# Tuning a minibinder against a fungal dehydrogenase/reductase

The target is a short-chain dehydrogenase/reductase (SDR) from Aspergillaceae, possibly a single domain. The site spans a proline-rich loop and the following helix.

Target: MSSPLPIVICALDSGIGKPVSELLLPEFEVTHFIQSLSAAQSEIPHLLAGRDPQSPHINDVGTKDYSRAVRAIIFGRGFDLEDIEALRENVASISQDPVVWIAGDPSRKPPPGAVPPPNYHQLVAGVARKLLGGWVEAGATSNEFILY

Starting 82-residue minibinder: QEYIREFRDLLFAVIRYLAEDPDEAEFYMDIFDGIEDVDEMLYVLYEFLQNNIEDSEAAFRLYLYLKRVVKKFEKKEKKKKK

Modelled complex:
Amino acid sequence: MSSPLPIVICALDSGIGKPVSELLLPEFEVTHFIQSLSAAQSEIPHLLAGRDPQSPHINDVGTKDYSRAVRAIIFGRGFDLEDIEALRENVASISQDPVVWIAGDPSRKPPPGAVPPPNYHQLVAGVARKLLGGWVEAGATSNEFILY
Amino acid sequence: QEYIREFRDLLFAVIRYLAEDPDEAEFYMDIFDGIEDVDEMLYVLYEFLQNNIEDSEAAFRLYLYLKRVVKKFEKKEKKKKK
Repeated sequence: MSSPLPIVICALDSGIGKPVSELLLPEFEVTHFIQSLSAAQSEIPHLLAGRDPQSPHINDVGTKDYSRAVRAIIFGRGFDLEDIEALRENVASISQDPVVWIAGDPSRKPPPGAVPPPNYHQLVAGVARKLLGGWVEAGATSNEFILY
Repeated sequence: QEYIREFRDLLFAVIRYLAEDPDEAEFYMDIFDGIEDVDEMLYVLYEFLQNNIEDSEAAFRLYLYLKRVVKKFEKKEKKKKK
């Protein structure tokens, strides 16, 4: 309750990153925003260890406060689930605390021709808040992998 | 424009009936209040139905039915406008 839970978001497009980050406060602080699998593979180990990701800042999303190890890693739908699972396995031993991983369910992707609304950031933030909130309410004690 | 408001009102009734709890219903209703385009409404409708109906196939069939309803009214409005 006292301080926000530090999280990282991985998404190919950073356009909604700031409004999503604002809507997740005060409970969740997006510290860093990653835009490629290769960057995630390089940077997430550092973030899980409570360290600077040691990479150029290619976007202006995130508080850049790396003093606390991230507790949640959220992937947008641009990433293959197999790659996310492999990354999660590769970094499994780094964190001293449980970490929740959230990624898109390929079977639930919107139908072809679907057009996201201009307020899409509200939808994204609400879904993220519900999933993160549920994990925290359950005690934040599991290394869970949640699909949306 | 008239049919968009009527469709949104229909969706509010669907949301109130199907949502997991009142907070979820209010969240989705607020989202729909900000949308004036049918295709954008259909995007959010799909998300809502998949998240609130356990049987994914039943959710998709209801989505297709509601899509057909609104697309039928949309075509009638466009013919009237010339």

Every structure and binding verdict here is computed rather than measured. All mutations are in the binder; residues numbered above 100 are the target's. Each variant is made from, and compared with, the best design so far.

## Glutamine in place of Gly34

Gly34, in binder helix 2, grazes Asn119. Does this mutation make a better, worse or equivalent binder?

A better one, by prediction, and it is kept. Gln34 hydrogen-bonds to Gln122, probably helping by reaching a partner glycine cannot.

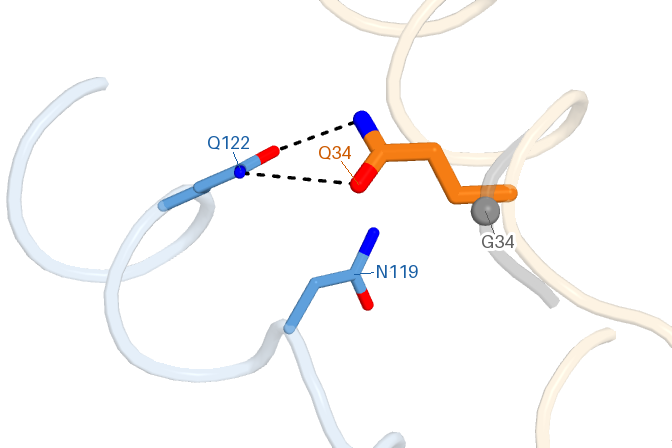
Glutamine (orange) in place of Gly34 (gray), with target Asn119 and Gln122 (blue). In every panel, a dashed line is a polar contact in that particular model; the text goes by what most predictions agree on, which may be fewer bonds.

## Leucine in place of Tyr43, phenylalanine of Val44, tryptophan of Tyr63

Tyr43, in helix 3, lies along the target loop and hydrogen-bonds to Tyr120. Val44 touches Pro117, and Tyr63 touches Pro111. What happens to binding?

It is predicted to fall sharply. No reliable pose emerges, so contacts cannot explain why.

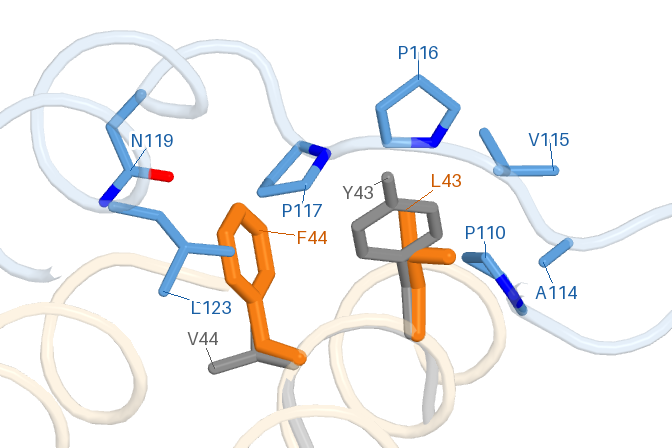
Leucine and phenylalanine in place of Tyr43 and Val44, overlaid on the earlier pose near Pro110 and Pro117.

## Alanine in place of Val44, tryptophan of Tyr46, asparagine of Gln50

Along helix 3, Val44 meets Pro117, Tyr46 lines Arg108 through Pro111, and Gln50 touches Arg108. How is binding affected?

Very positively, in the model; all three carry forward. Trp46 retains tyrosine's hydrogen bond to the Lys109 backbone and adds one to Arg108's. Asn50 also bonds to Arg108, Ala44 meets Leu123, and binder Asn51 and Asn52 bond to Lys130. This wider network may explain the shared gain.

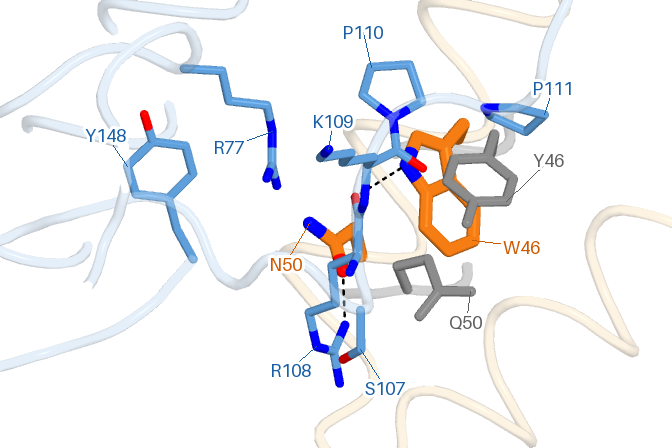
Tryptophan and asparagine in place of Tyr46 and Gln50, beside Arg108 through Pro111.

## Tyrosine in place of Trp46, aspartate of Asn50, glutamate of Asn51, isoleucine of Tyr63

Trp46 and Asn50 hold Arg108, Asn51 bonds to Lys130, and Tyr63 touches Pro111. Better binder, worse or equivalent?

Much worse, as computed. Salt bridges to Arg108 appear, but apparently cannot replace the lost hydrogen bonds and packing against Pro110 and Leu123.

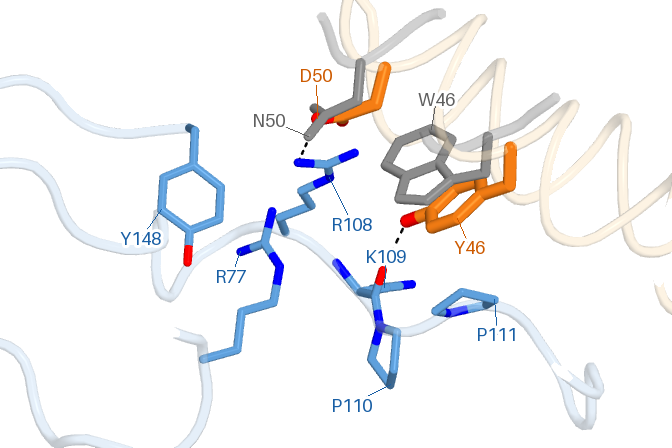
Tyrosine and aspartate in place of Trp46 and Asn50, beside Arg108 through Pro111.

## Valine in place of Ile31 and Asn51, tyrosine of Phe60

Ile31 contacts Asn119, Gln122 and Leu123; Asn51's backbone bonds to Lys130; Phe60 grazes Pro111. What happens to binding?

It is expected to rise, and all three stay. Val31 preserves its predecessor's contacts, Val51 rests against Val127 and Lys130, and Tyr60 meets Pro111. Added nonpolar contact plausibly helps.

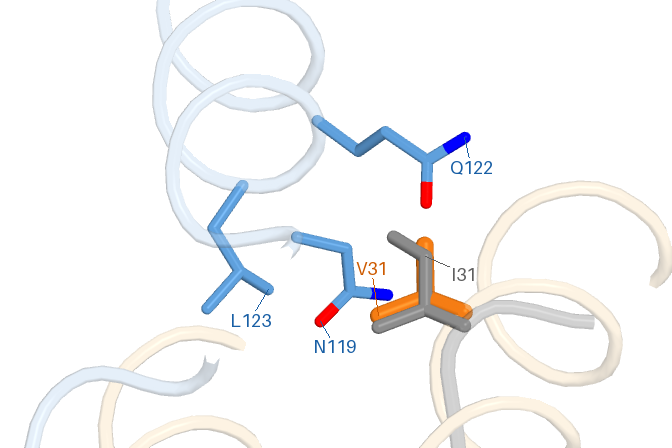
Valine in place of Ile31, with Asn119, Gln122 and Leu123.

## Proline in place of Glu20

Glu20, in a binder loop, forms a salt bridge with Lys130. How is binding affected?

Negatively, by prediction. Uncharged Pro20 hardly reaches Lys130. The missing bridge is the likely cause, though proline also restricts the backbone.

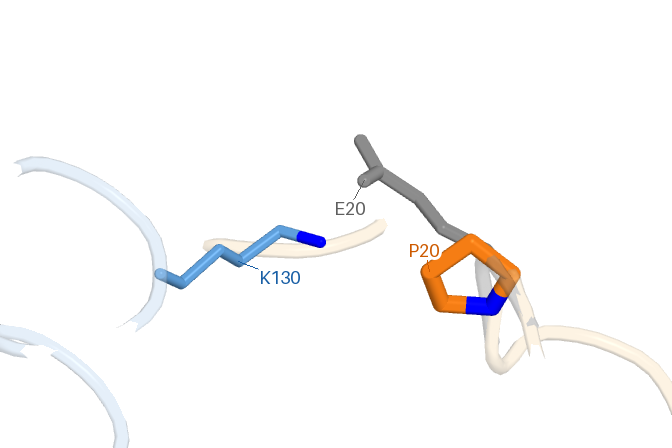
Proline in place of Glu20, near Lys130.

## Aspartate in place of Glu24, threonine of Phe27 and Asp30, valine of Glu40

Glu24 pairs with Lys130, Phe27 covers Gln122 and Gly126, Asp30 brushes Gln122, and Glu40 meets Val115 and Pro117. Is this binder better, worse or equivalent?

Far worse in the model, with no dependable pose. Shorter side chains may lose their partners, but no single mutation can be blamed.

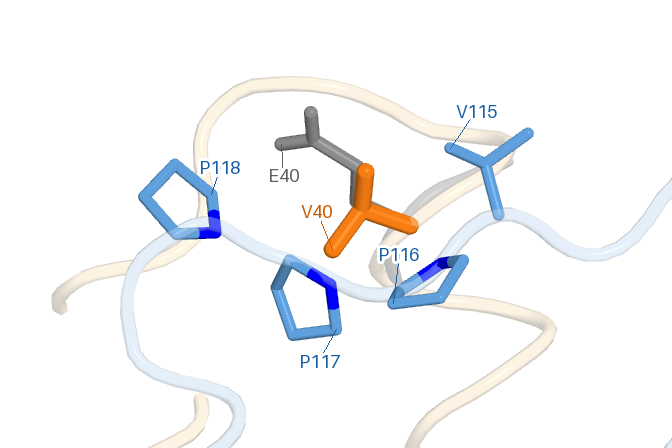
Valine in place of Glu40, overlaid on the earlier pose beside Val115 through Pro118.

## Alanine in place of Glu20, leucine of Phe27 and Asn52, aspartate of Glu54

Glu20 and Asn52 engage Lys130, Phe27 covers Gln122 and Gly126, and Glu54 grazes Arg108. What happens to binding?

Predicted binding drops steeply. Leu52 still touches Lys130, but both polar links vanish, and Leu27 scarcely reaches Gly126. These losses probably add up.

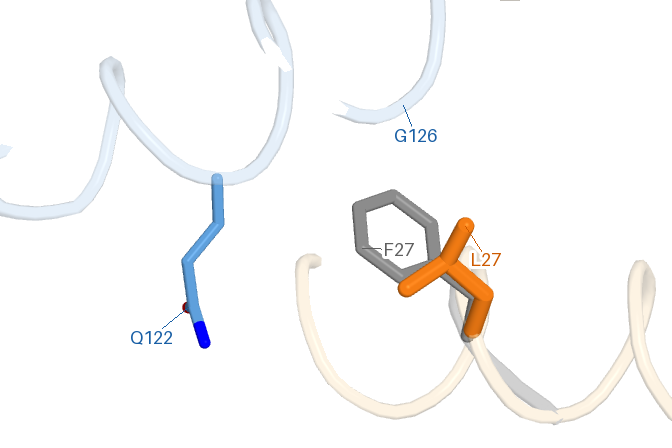
Leucine in place of Phe27, with Gln122 and Gly126.

## Valine in place of Ile4, glutamate of Gln34 and Val51, glutamine of Glu40

Ile4 has no lasting target contact. Gln34 bonds to Gln122, Glu40 meets Val115 and Pro117, and Val51 touches Val127 and Lys130. How is binding affected?

Very negatively, as modelled. Glu51 pairs with Lys130 and Gln40 bonds to the Pro116 backbone, but losing the Gln122 bond and Val127 packing seems to outweigh both.

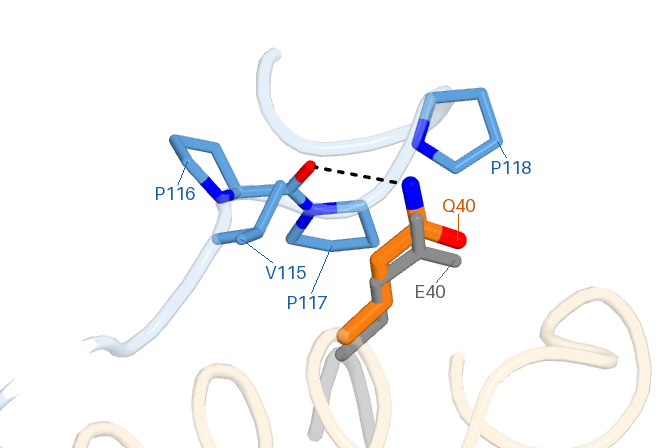
Glutamine in place of Glu40, beside Val115 through Pro118.

## Leucine in place of Tyr43, arginine of Glu47, glutamine of Glu54

Tyr43 spans the target loop, Tyr120 and Leu123; Glu47 touches Leu123; Glu54 brushes Arg108. Better, worse or equivalent?

Predicted binding is much worse, although Gln54's backbone bonds to Arg108. Leu43 no longer reaches the target helix, and Arg47 approaches target Arg77, where like charges probably repel.

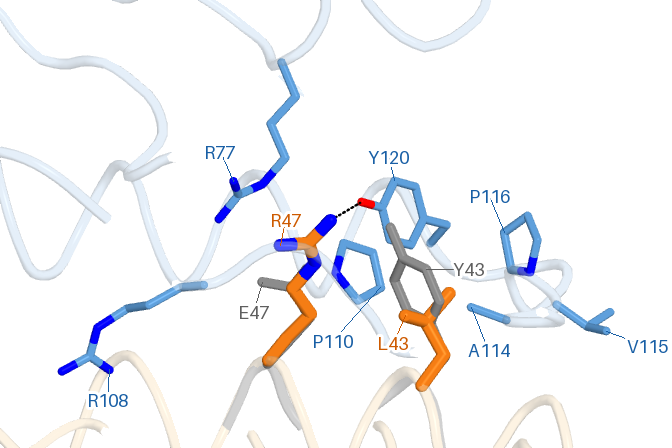
Leucine and arginine in place of Tyr43 and Glu47, with target Arg77, Pro110 and Tyr120.

## Leucine in place of Val31, valine of Ile35, aspartate of Glu47, glutamine of Asn50

Val31 and Glu47 touch Leu123, Ile35 meets Pro117, and Asn50 bonds to Arg108. What happens to binding?

It is computed to plunge, leaving no trustworthy pose. Each mutation preserves chemical class, suggesting that length and shape matter somewhere among them.

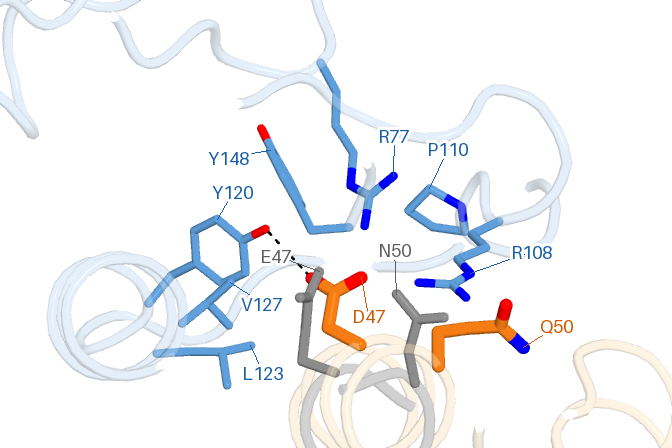
Glutamine and aspartate in place of Asn50 and Glu47, with Arg108, Tyr120 and Leu123.

## Glutamine in place of Glu40

Glu40, in helix 3, rests against Val115 and Pro117. How is binding affected?

It isn't, really, by prediction, so Glu40 stays. Gln40 makes the same contacts, suggesting that charge matters little here.

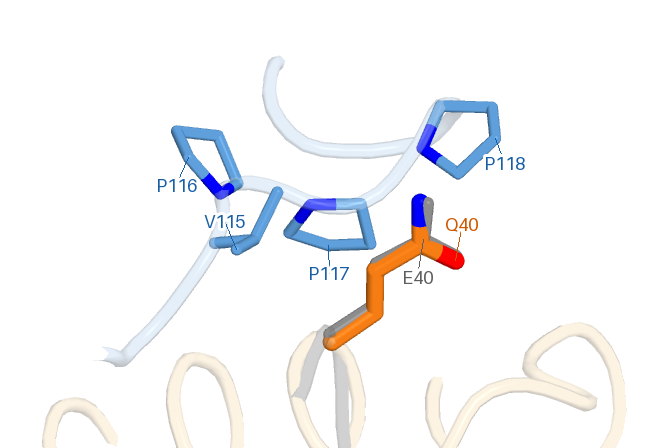
Glutamine in place of Glu40, near Val115 and Pro117.

## Histidine in place of Ile35

Ile35 reaches Pro117 from a binder loop. Is the variant a better binder, worse or equivalent?

Far worse, as computed, with no settled pose. A flat, polar ring may suit this nonpolar contact poorly.

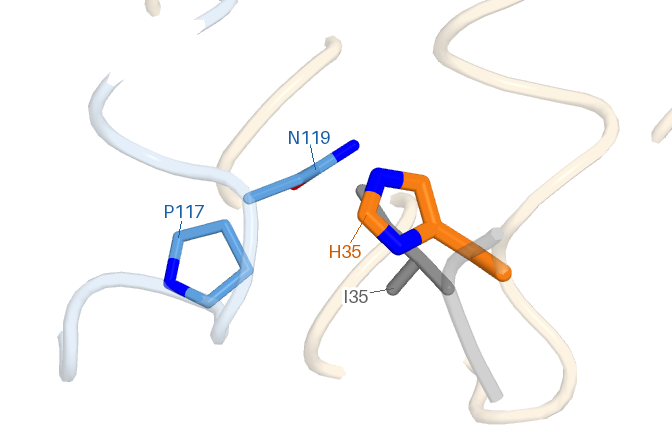
Histidine in place of Ile35, with Pro117 and Asn119.

## Glutamate in place of Tyr28, valine of Ile35, alanine of Ser56

Tyr28 touches Leu123, Ile35 meets Pro117, and Ser56 contacts Arg108. What happens to binding?

It is expected to fall greatly. Val35 still meets Pro117, so Glu28 abandoning Leu123 and Ala56 loosening from Arg108 are likelier causes.

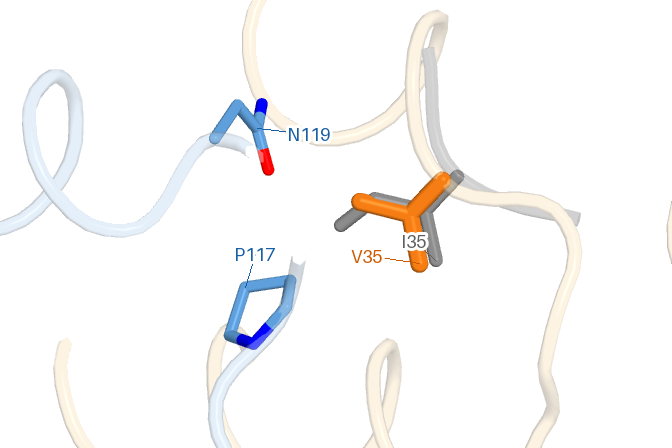
Valine in place of Ile35, with Pro117 and Asn119.

## Glutamine in place of Glu20, methionine of Asp30, serine of Glu40, glycine of Ala44

Glu20 pairs with Lys130, Asp30 grazes Gln122, Glu40 meets Val115 and Pro117, and Ala44 touches Leu123. How is binding affected?

Negatively, in the model. Ser40 bonds to the Val115 backbone, but Gln20 trades a salt bridge for a hydrogen bond and packing around Leu123 thins, which probably costs more.

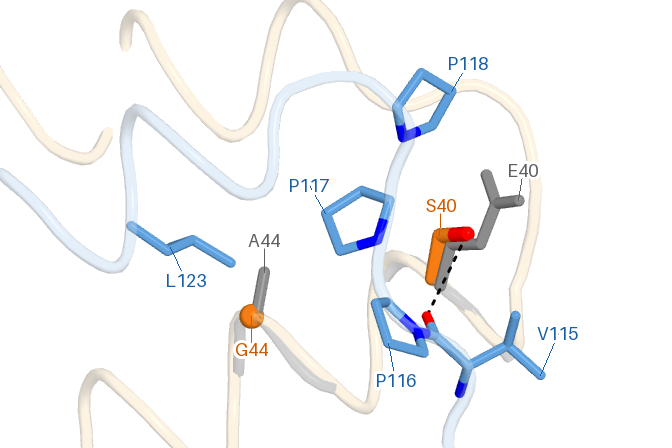
Serine and glycine in place of Glu40 and Ala44, with Val115, Pro117 and Leu123.

## Glutamine in place of Glu40, phenylalanine of Trp46, methionine of Glu47, leucine of Val51

Glu40 meets Val115 and Pro117, Trp46 bonds to the target loop's backbone, Glu47 touches Leu123, and Val51 contacts Val127 and Lys130. Better, worse or equivalent?

Better, by prediction, and all four are kept. Phe46 lines the loop without hydrogen bonds, while Gln40 adds contact with Pro116, Met47 with Tyr120, and Leu51 with Leu131. Broader nonpolar packing plausibly outweighs the lost bonds.

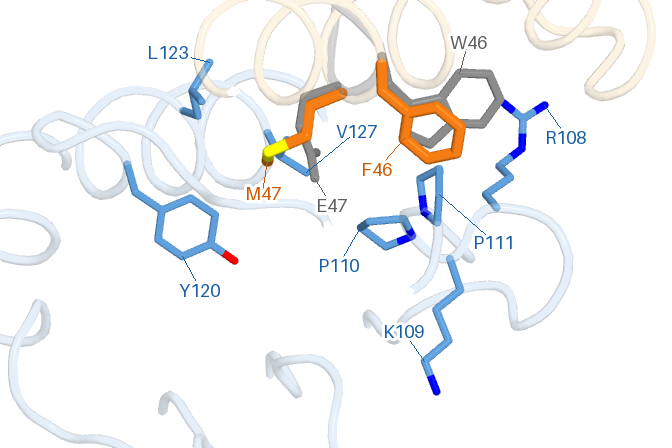
Phenylalanine and methionine in place of Trp46 and Glu47, with Arg108 through Pro111, Tyr120 and Leu123.

## What this target wants

That last variant is the best overall, predicted to bind far better than the start.

Final design: QEYIREFRDLLFAVIRYLAEDPDEAEFYMDVFDQIEDVDQMLYALFMFLNLNIEDSEAAYRLYLYLKRVVKKFEKKEKKKKK

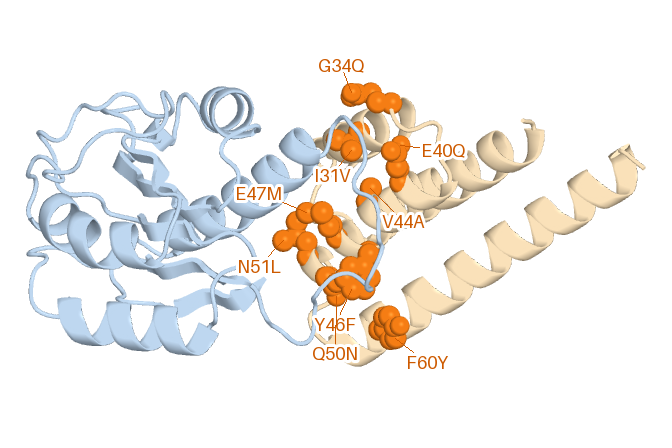
The final complex, with the target pale blue, the binder pale orange and changed side chains as orange spheres.

Along the target loop, the predictions favor aromatic rings at binder positions 43 and 46, Ile35 against Pro117, and Asn50 hydrogen-bonding to Arg108. Position 40 accepts glutamate or glutamine.

Along the target helix, they favor packing from binder Phe27, Tyr28, Val31, Ala44, Met47 and Leu51. Polar partners complete the interface: Gln34 for Gln122, and Glu20, Glu24 and Asn52 for Lys130.

Single mutations argue against proline at 20 and histidine at 35. Grouped mutations, whose effects cannot be separated, argue more tentatively against removing the rings at 27, 28 or 43, placing arginine at 47 near target Arg77, or putting glutamate at 51, even when it gains a salt bridge.